# Designing a minibinder against the phosphatase PhoE

The target is the broad specificity phosphatase PhoE from Clostridium.

Target sequence: MSNITTVLLIRHADIDIPDGVVDENSISLNSSGEKRAQDLVNIVEKAPISAVYTSNIHRSIQTAQPIFDRLHSSIEHKKIDSPEKIAEDILSNYKGQNVLVIHHSNTVPEIIQILSNKIVEISGFDDFYIVNIYTSDNNENKYTNVVHLKYGD

Starting binder: MRSNLSAAELRAVRRAFRRNGEALKARVIELIRQLDPKIVLDPDASDSLIDEVLDHLVNRAARRERAQ

Predicted starting complex, target first:
Amino acid sequence: MSNITTVLLIRHADIDIPDGVVDENSISLNSSGEKRAQDLVNIVEKAPISAVYTSNIHRSIQTAQPIFDRLHSSIEHKKIDSPEKIAEDILSNYKGQNVLVIHHSNTVPEIIQILSNKIVEISGFDDFYIVNIYTSDNNENKYTNVVHLKYGD
Amino acid sequence: MRSNLSAAELRAVRRAFRRNGEALKARVIELIRQLDPKIVLDPDASDSLIDEVLDHLVNRAARRERAQ
Repeated sequence: MSNITTVLLIRHADIDIPDGVVDENSISLNSSGEKRAQDLVNIVEKAPISAVYTSNIHRSIQTAQPIFDRLHSSIEHKKIDSPEKIAEDILSNYKGQNVLVIHHSNTVPEIIQILSNKIVEISGFDDFYIVNIYTSDNNENKYTNVVHLKYGD
Repeated sequence: MRSNLSAAELRAVRRAFRRNGEALKARVIELIRQLDPKIVLDPDASDSLIDEVLDHLVNRAARRERAQ
């Protein structure tokens, strides 16, 4: 029998680009982004996710925080910047399970390409990707599909 | 020389940066400054931040084009 690993992928929620010299870790979610991060909880609470991957960048972590504040404490939080390392970690540790990736407009497509060999784009803060990975009993990646949805208001 | 780019041109810059960001980083940061002088990126800005700003500029250009 095949195992199905399901990877949910989004970019961090809404921000504003500040005027002046931009310090990356000083950028927080704007009010729309805070609402979107809360809406995210309502979506993922229906899925039994085992882990949330973020980068080490504040806006990515901030988007994840309502999940940890409102949902079951057994969900692991893994802070990984490298798309290649995220893909490796998922396939090594969460085979047959569901995980959420909250990353960036450039890195989410990279992670999807590594997992699925498909090219996608992020065009908004509301893009929601699902990659299903079907592996054989001998642990080979044999088939993937990619679903593109929108979420929030 | 170039003070405005279309949404399509900005998407092309974004794709080029994604493919070859190390070589293009300084030129893309300077391009961003020319397009919006209020945005000042550190030379060491991450690729993700630069892509974020390019996406912002794409969306702004697209809105401008729809309004015409």

All structures here are computer models, and every effect on binding is a prediction that has not been tested experimentally.

Design 1. K38N and V40Y change the binder's loop, and D47H and V53M its third helix. The result underperforms the start badly in silico, with no reliable placement on the target. Originally, Lys38 and Val40 form backbone hydrogen bonds with the target's Gly20 to Val22 stretch, Val53 rests on its Ile17, and Asp47 only grazes its Asn106. A bulky tyrosine may disturb the backbone pairing, but no single swap can be blamed.

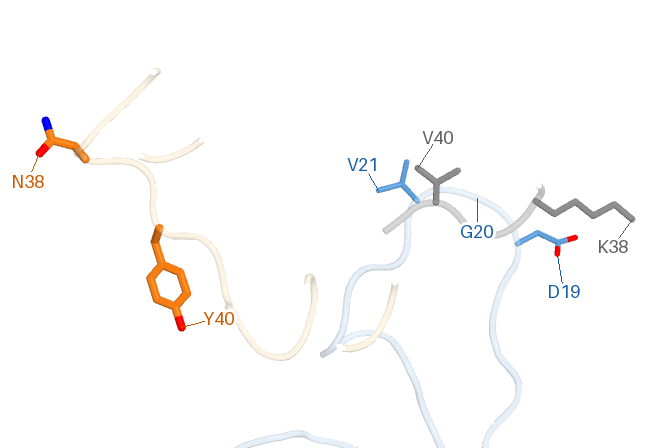
V40Y and K38N overlaid on the earlier pose near target Asp19, Gly20 and Val21, with old side chains gray, new ones orange and target residues blue. These views use one predicted model apiece and draw its polar contacts as dashes; the text counts only contacts that most of the models share.

Design 2. G21P in the second helix, K38R in the loop, and S48T and N59R in the third helix together outperform the start in silico, giving a new running best. Arg38 and Thr48 keep their predecessors' contacts, Thr48 with the target's His104 and Asn106. Binder Arg59 gains a hydrogen bond to the target's Ser123 backbone and lies against its Gly124 and Phe125, though close to its like-charged Arg11. Pro21 makes no lasting target contact. The credit belongs to the set.

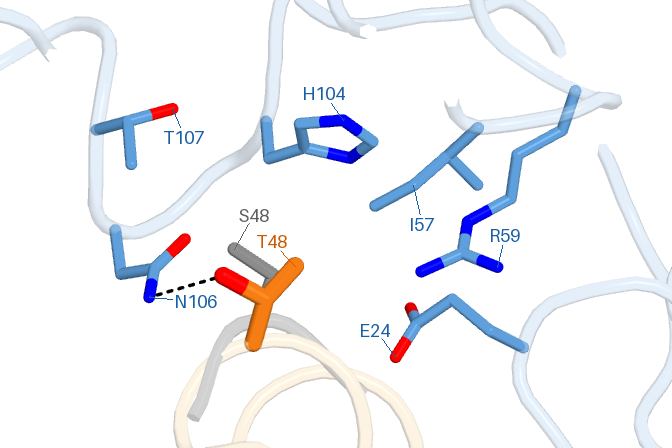
S48T with target His104, Asn106 and surrounding residues.

Design 3. The loop swap S46A underperforms the running best by a wide margin in silico. Ser46 hydrogen-bonds to the target's Glu24, and with alanine the model finds no dependable pose. The swap removes only a hydroxyl, suggesting that this group anchors the binder or shapes the approach to its third helix.

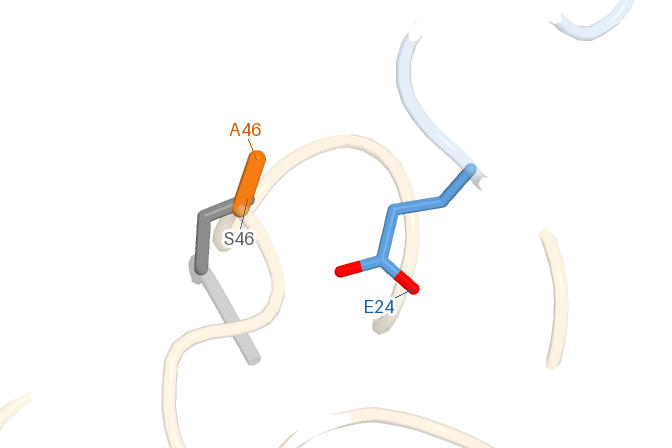
S46A beside target Glu24.

Design 4. With L49Q in the third helix, the design underperforms heavily in silico. Leu49 sits against the target's Val22 and Asp23. Glutamine still touches Val22, reaches Glu24 and even adds a hydrogen bond to the Val22 backbone. That bond probably cannot repay the loss of a hydrophobic side chain against valine.

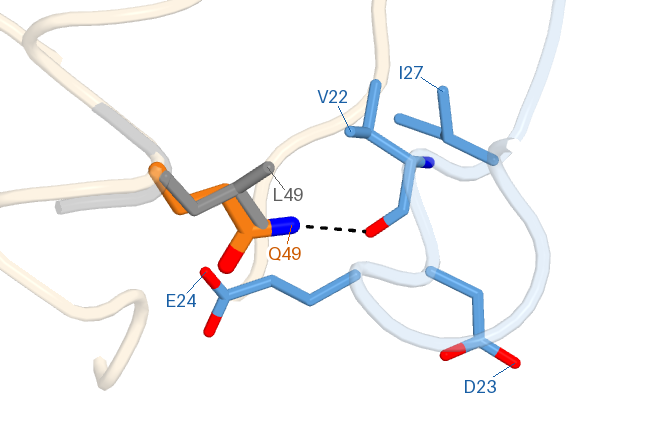
L49Q near target Val22, Asp23 and Glu24.

Design 5. S46E in the loop joins L49I, E52Y and R59K in the third helix. This combination also underperforms severely in silico, and its placement is uncertain. Glu52 had formed salt bridges with the target's Arg11 and its own Arg59, hydrogen-bonded to its His12 and touched its Ile15. Tyrosine cannot supply that negative charge, while Glu46 would put an acid beside the target's Glu24. Either could hurt, as could the other two swaps.

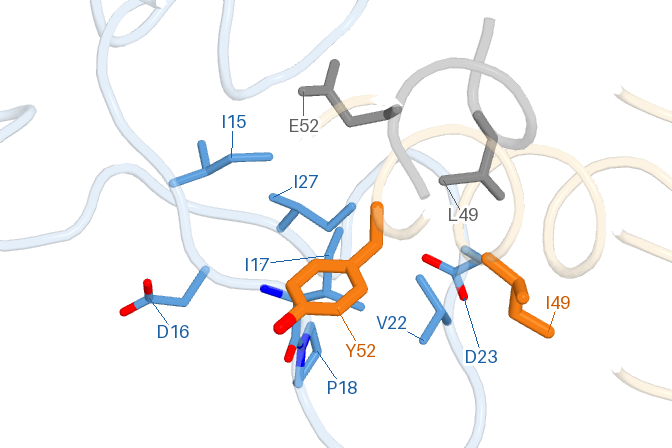
E52Y and L49I overlaid on the earlier pose near target Ile15, Ile17 and Val22.

Design 6. R15Q, in the first helix, underperforms in silico. Arg15 only brushes the target's Glu121, and glutamine makes no lasting contact. So faint a contact explains little, though a positive charge may help near that acid even at a distance.

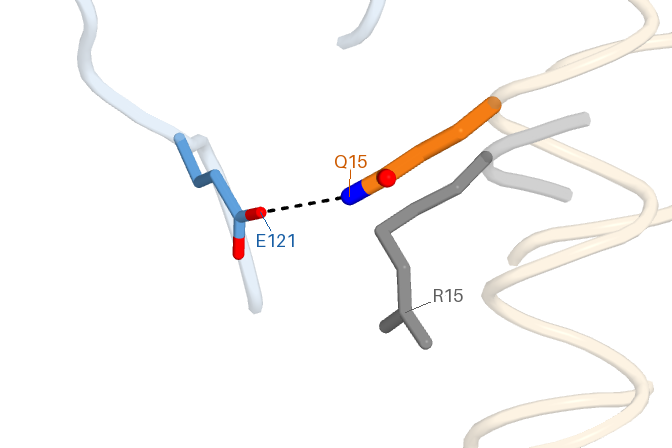
R15Q beside target Glu121.

Design 7. Shortening a third-helix acid with E52D leaves the design about level in silico, and the running best stands. Aspartate keeps both salt bridges, the hydrogen bond to the target's His12 and the contact with its Ile15. Charge seems to matter more here than length.

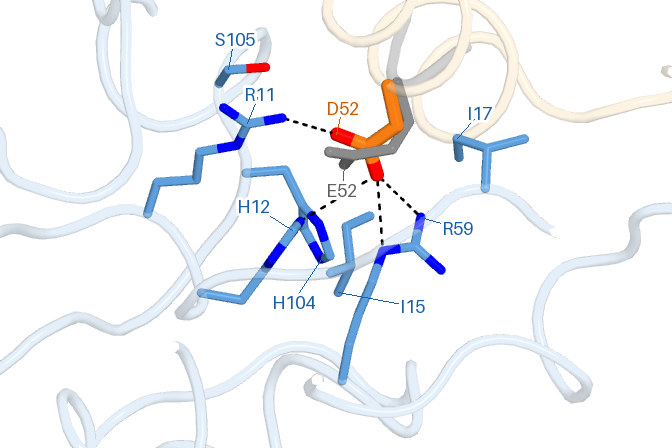
E52D among target Arg11, His12, Ile15 and Arg59.

Design 8. V40L adds one carbon in the loop and underperforms drastically in silico. Val40 pairs its backbone with the target's Gly20 and Val22 and nestles against Gly20 and Val21, whereas the leucine variant has no trustworthy pose. Valine branches close to the backbone and favors an extended chain, which may suit this strand-like pairing better.

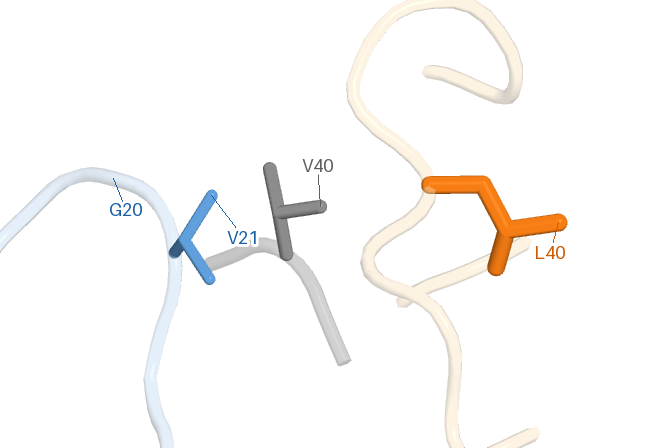
V40L overlaid on the earlier pose beside target Gly20 and Val21.

Design 9. Another loop swap, S46N, underperforms in silico, though less than alanine did. Asparagine keeps the hydrogen bond to the target's Glu24. The two results suggest that the bond matters and that compact serine makes it with a better fit.

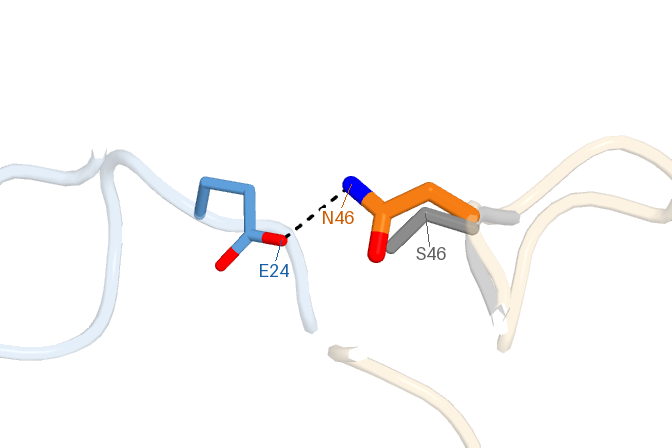
S46N beside target Glu24.

Design 10. E52F, in the third helix, underperforms by a long way in silico. No convincing pose emerges. Phenylalanine can neither pair with the target's two arginines nor replace the hydrogen bond to His12. Since aspartate was tolerated, the lost charge is a likely cause, perhaps compounded by the ring's bulk.

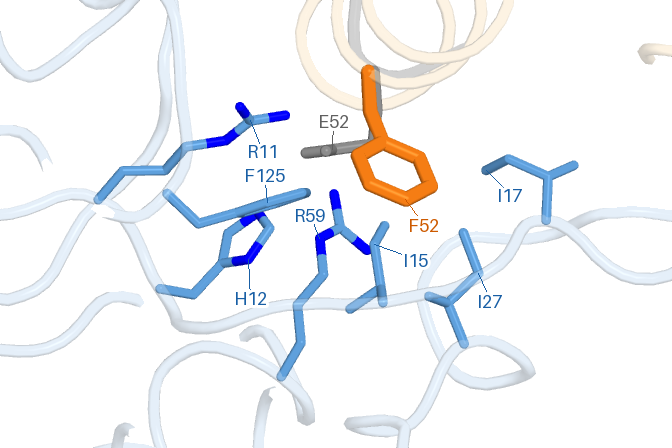
E52F overlaid on the earlier pose near target Arg11, His12 and Arg59.

Design 11. I39V in the loop comes with E52L, D55V and R59N in the third helix. In silico the design underperforms sharply and cannot be placed reliably. Ile39 had touched the target's Ile17, and both Glu52 and Asp55 had formed salt bridges with its Arg11. Facing that arginine with two hydrophobic side chains is a plausible cause, although the four swaps cannot be separated.

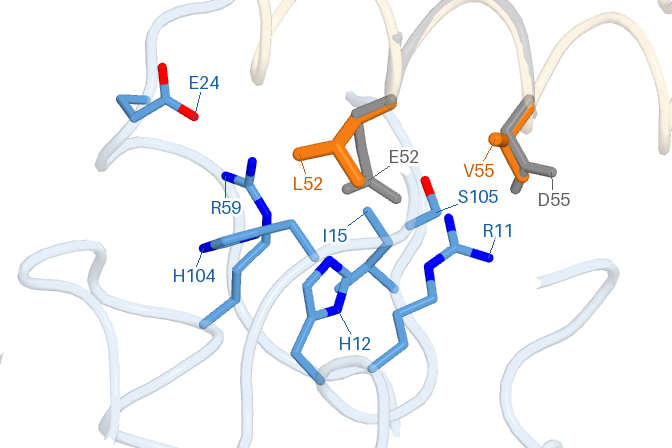
E52L and D55V overlaid on the earlier pose near target Arg11, His12 and Arg59.

Design 12. R38K, T48S and R59N restore three starting residues, and E52D accompanies them. The design roughly ties the running best in silico and is not carried forward. Binder positions 38, 48 and 52 keep their contacts, while Asn59 loses those with the target's Ser123 to Phe125, which therefore look dispensable. Pro21 remains, hinting that it contributed in design 2, perhaps by stiffening the binder, but it is never tested alone.

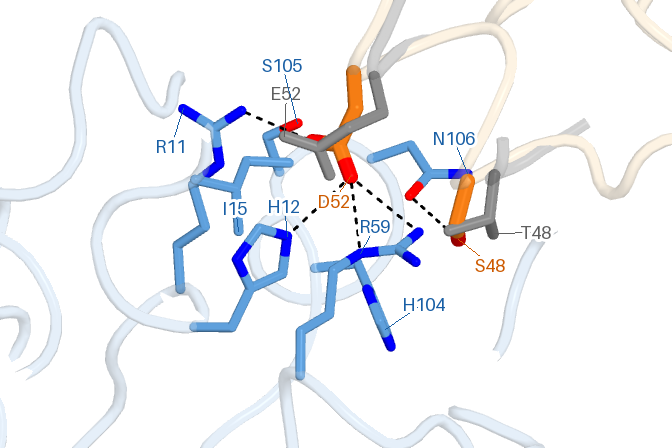
E52D and T48S near target Arg11, His12, His104 and Asn106.

Design 13. In silico, the third-helix swap H56R underperforms. Like histidine, arginine lies against the target's Ile17, and it adds a hydrogen bond to that residue's backbone. However, binder Ile39 loses its own contact with Ile17, so the longer side chain may disrupt the packing there.

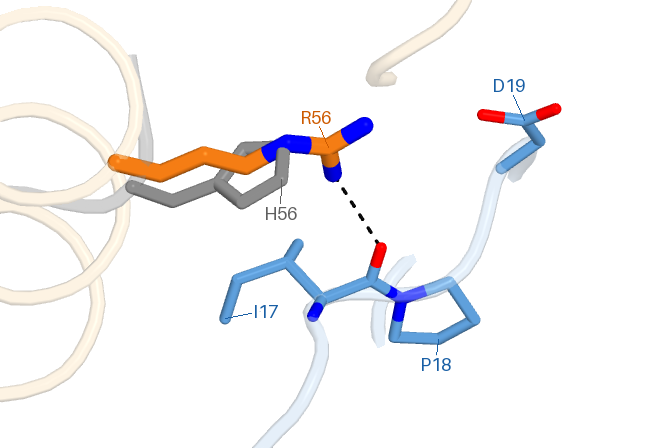
H56R near target Ile17, Pro18 and Asp19.

Design 14. H56L, at the same position, likewise underperforms in silico. Leucine extends the contact from the target's Ile17 to its Ile15 and Phe125, and binder Arg60 now reaches Ile17. Meanwhile, Glu52 loses its salt bridge to the target's Arg59, and the binder's Arg59 loses its hydrogen bond to Ser123. The extra hydrophobic contact may come at the expense of these polar ones.

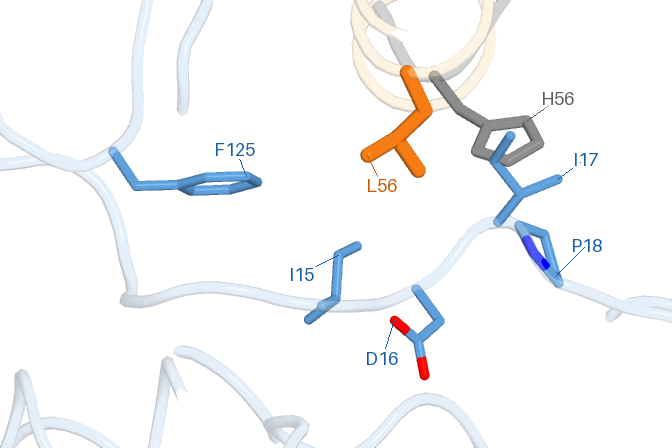
H56L near target Ile15, Ile17 and Phe125.

Design 15. Reversing a loop charge with D42K outperforms the running best in silico and is carried forward. Asp42 had no lasting target contact, whereas lysine lies against the target's Val21. Binder Val53 also touches Ile17. Lysine's long hydrocarbon stem suits valine, and its charge may suit a target loop containing Asp19, Asp23 and Glu24, although no salt bridge appears.

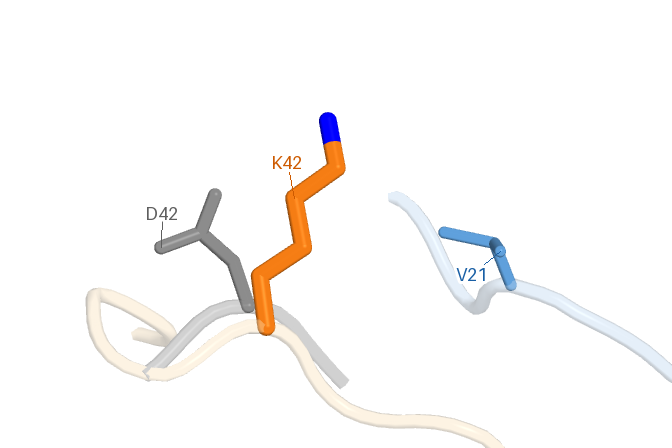
D42K beside target Val21.

Design 16. R18L, in the first helix, outperforms design 15 in silico and is kept. Arg18 hardly reached the target's Ser105 and Asn106, while leucine settles against Asn106. Nearby, binder Arg14 trades a hydrogen bond with Ser105 for one with the Ile122 backbone, and Arg15 gains a salt bridge with Glu121. The shorter, neutral side chain may let the helix seat more favorably.

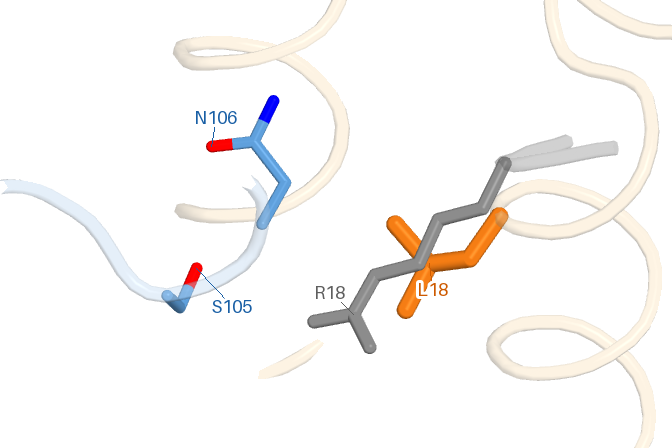
R18L beside target Ser105 and Asn106.

Design 16 is the overall best, carrying R18L, G21P, K38R, D42K, S48T and N59R. It far outperforms the start in silico, and its interface is modeled with confidence.

Final binder: MRSNLSAAELRAVRRAFLRNPEALKARVIELIRQLDPRIVLKPDASDTLIDEVLDHLVRRAARRERAQ

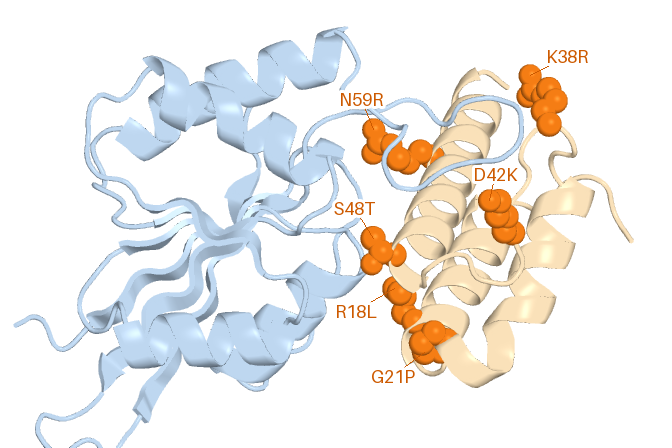
The final complex, with the target pale blue, the binder pale orange and side chains that differ from the start as orange spheres.

Against PhoE, the predictions favor a binder that grips the target's Ile17 to Glu24 loop while presenting acids to its arginines. The binder's loop does best with valine at 40 for backbone pairing, lysine at 42 against Val21 and serine at 46 for Glu24. The third helix favors glutamate or aspartate at 52, leucine at 49 against Val22 and histidine at 56 against Ile17. Asp51 and Asp55 also make polar contacts, but neither is tested alone. The first helix prefers arginine at 15 near Glu121 and leucine at 18 against Asn106. Binder positions 38, 48 and 59 appear more forgiving.

The models argue against losing the acid at 52 or the hydroxyl at 46, enlarging 40, or making 49 polar. They also warn against chasing extra contacts: at 49 and 56, swaps that add them still lower the predicted binding.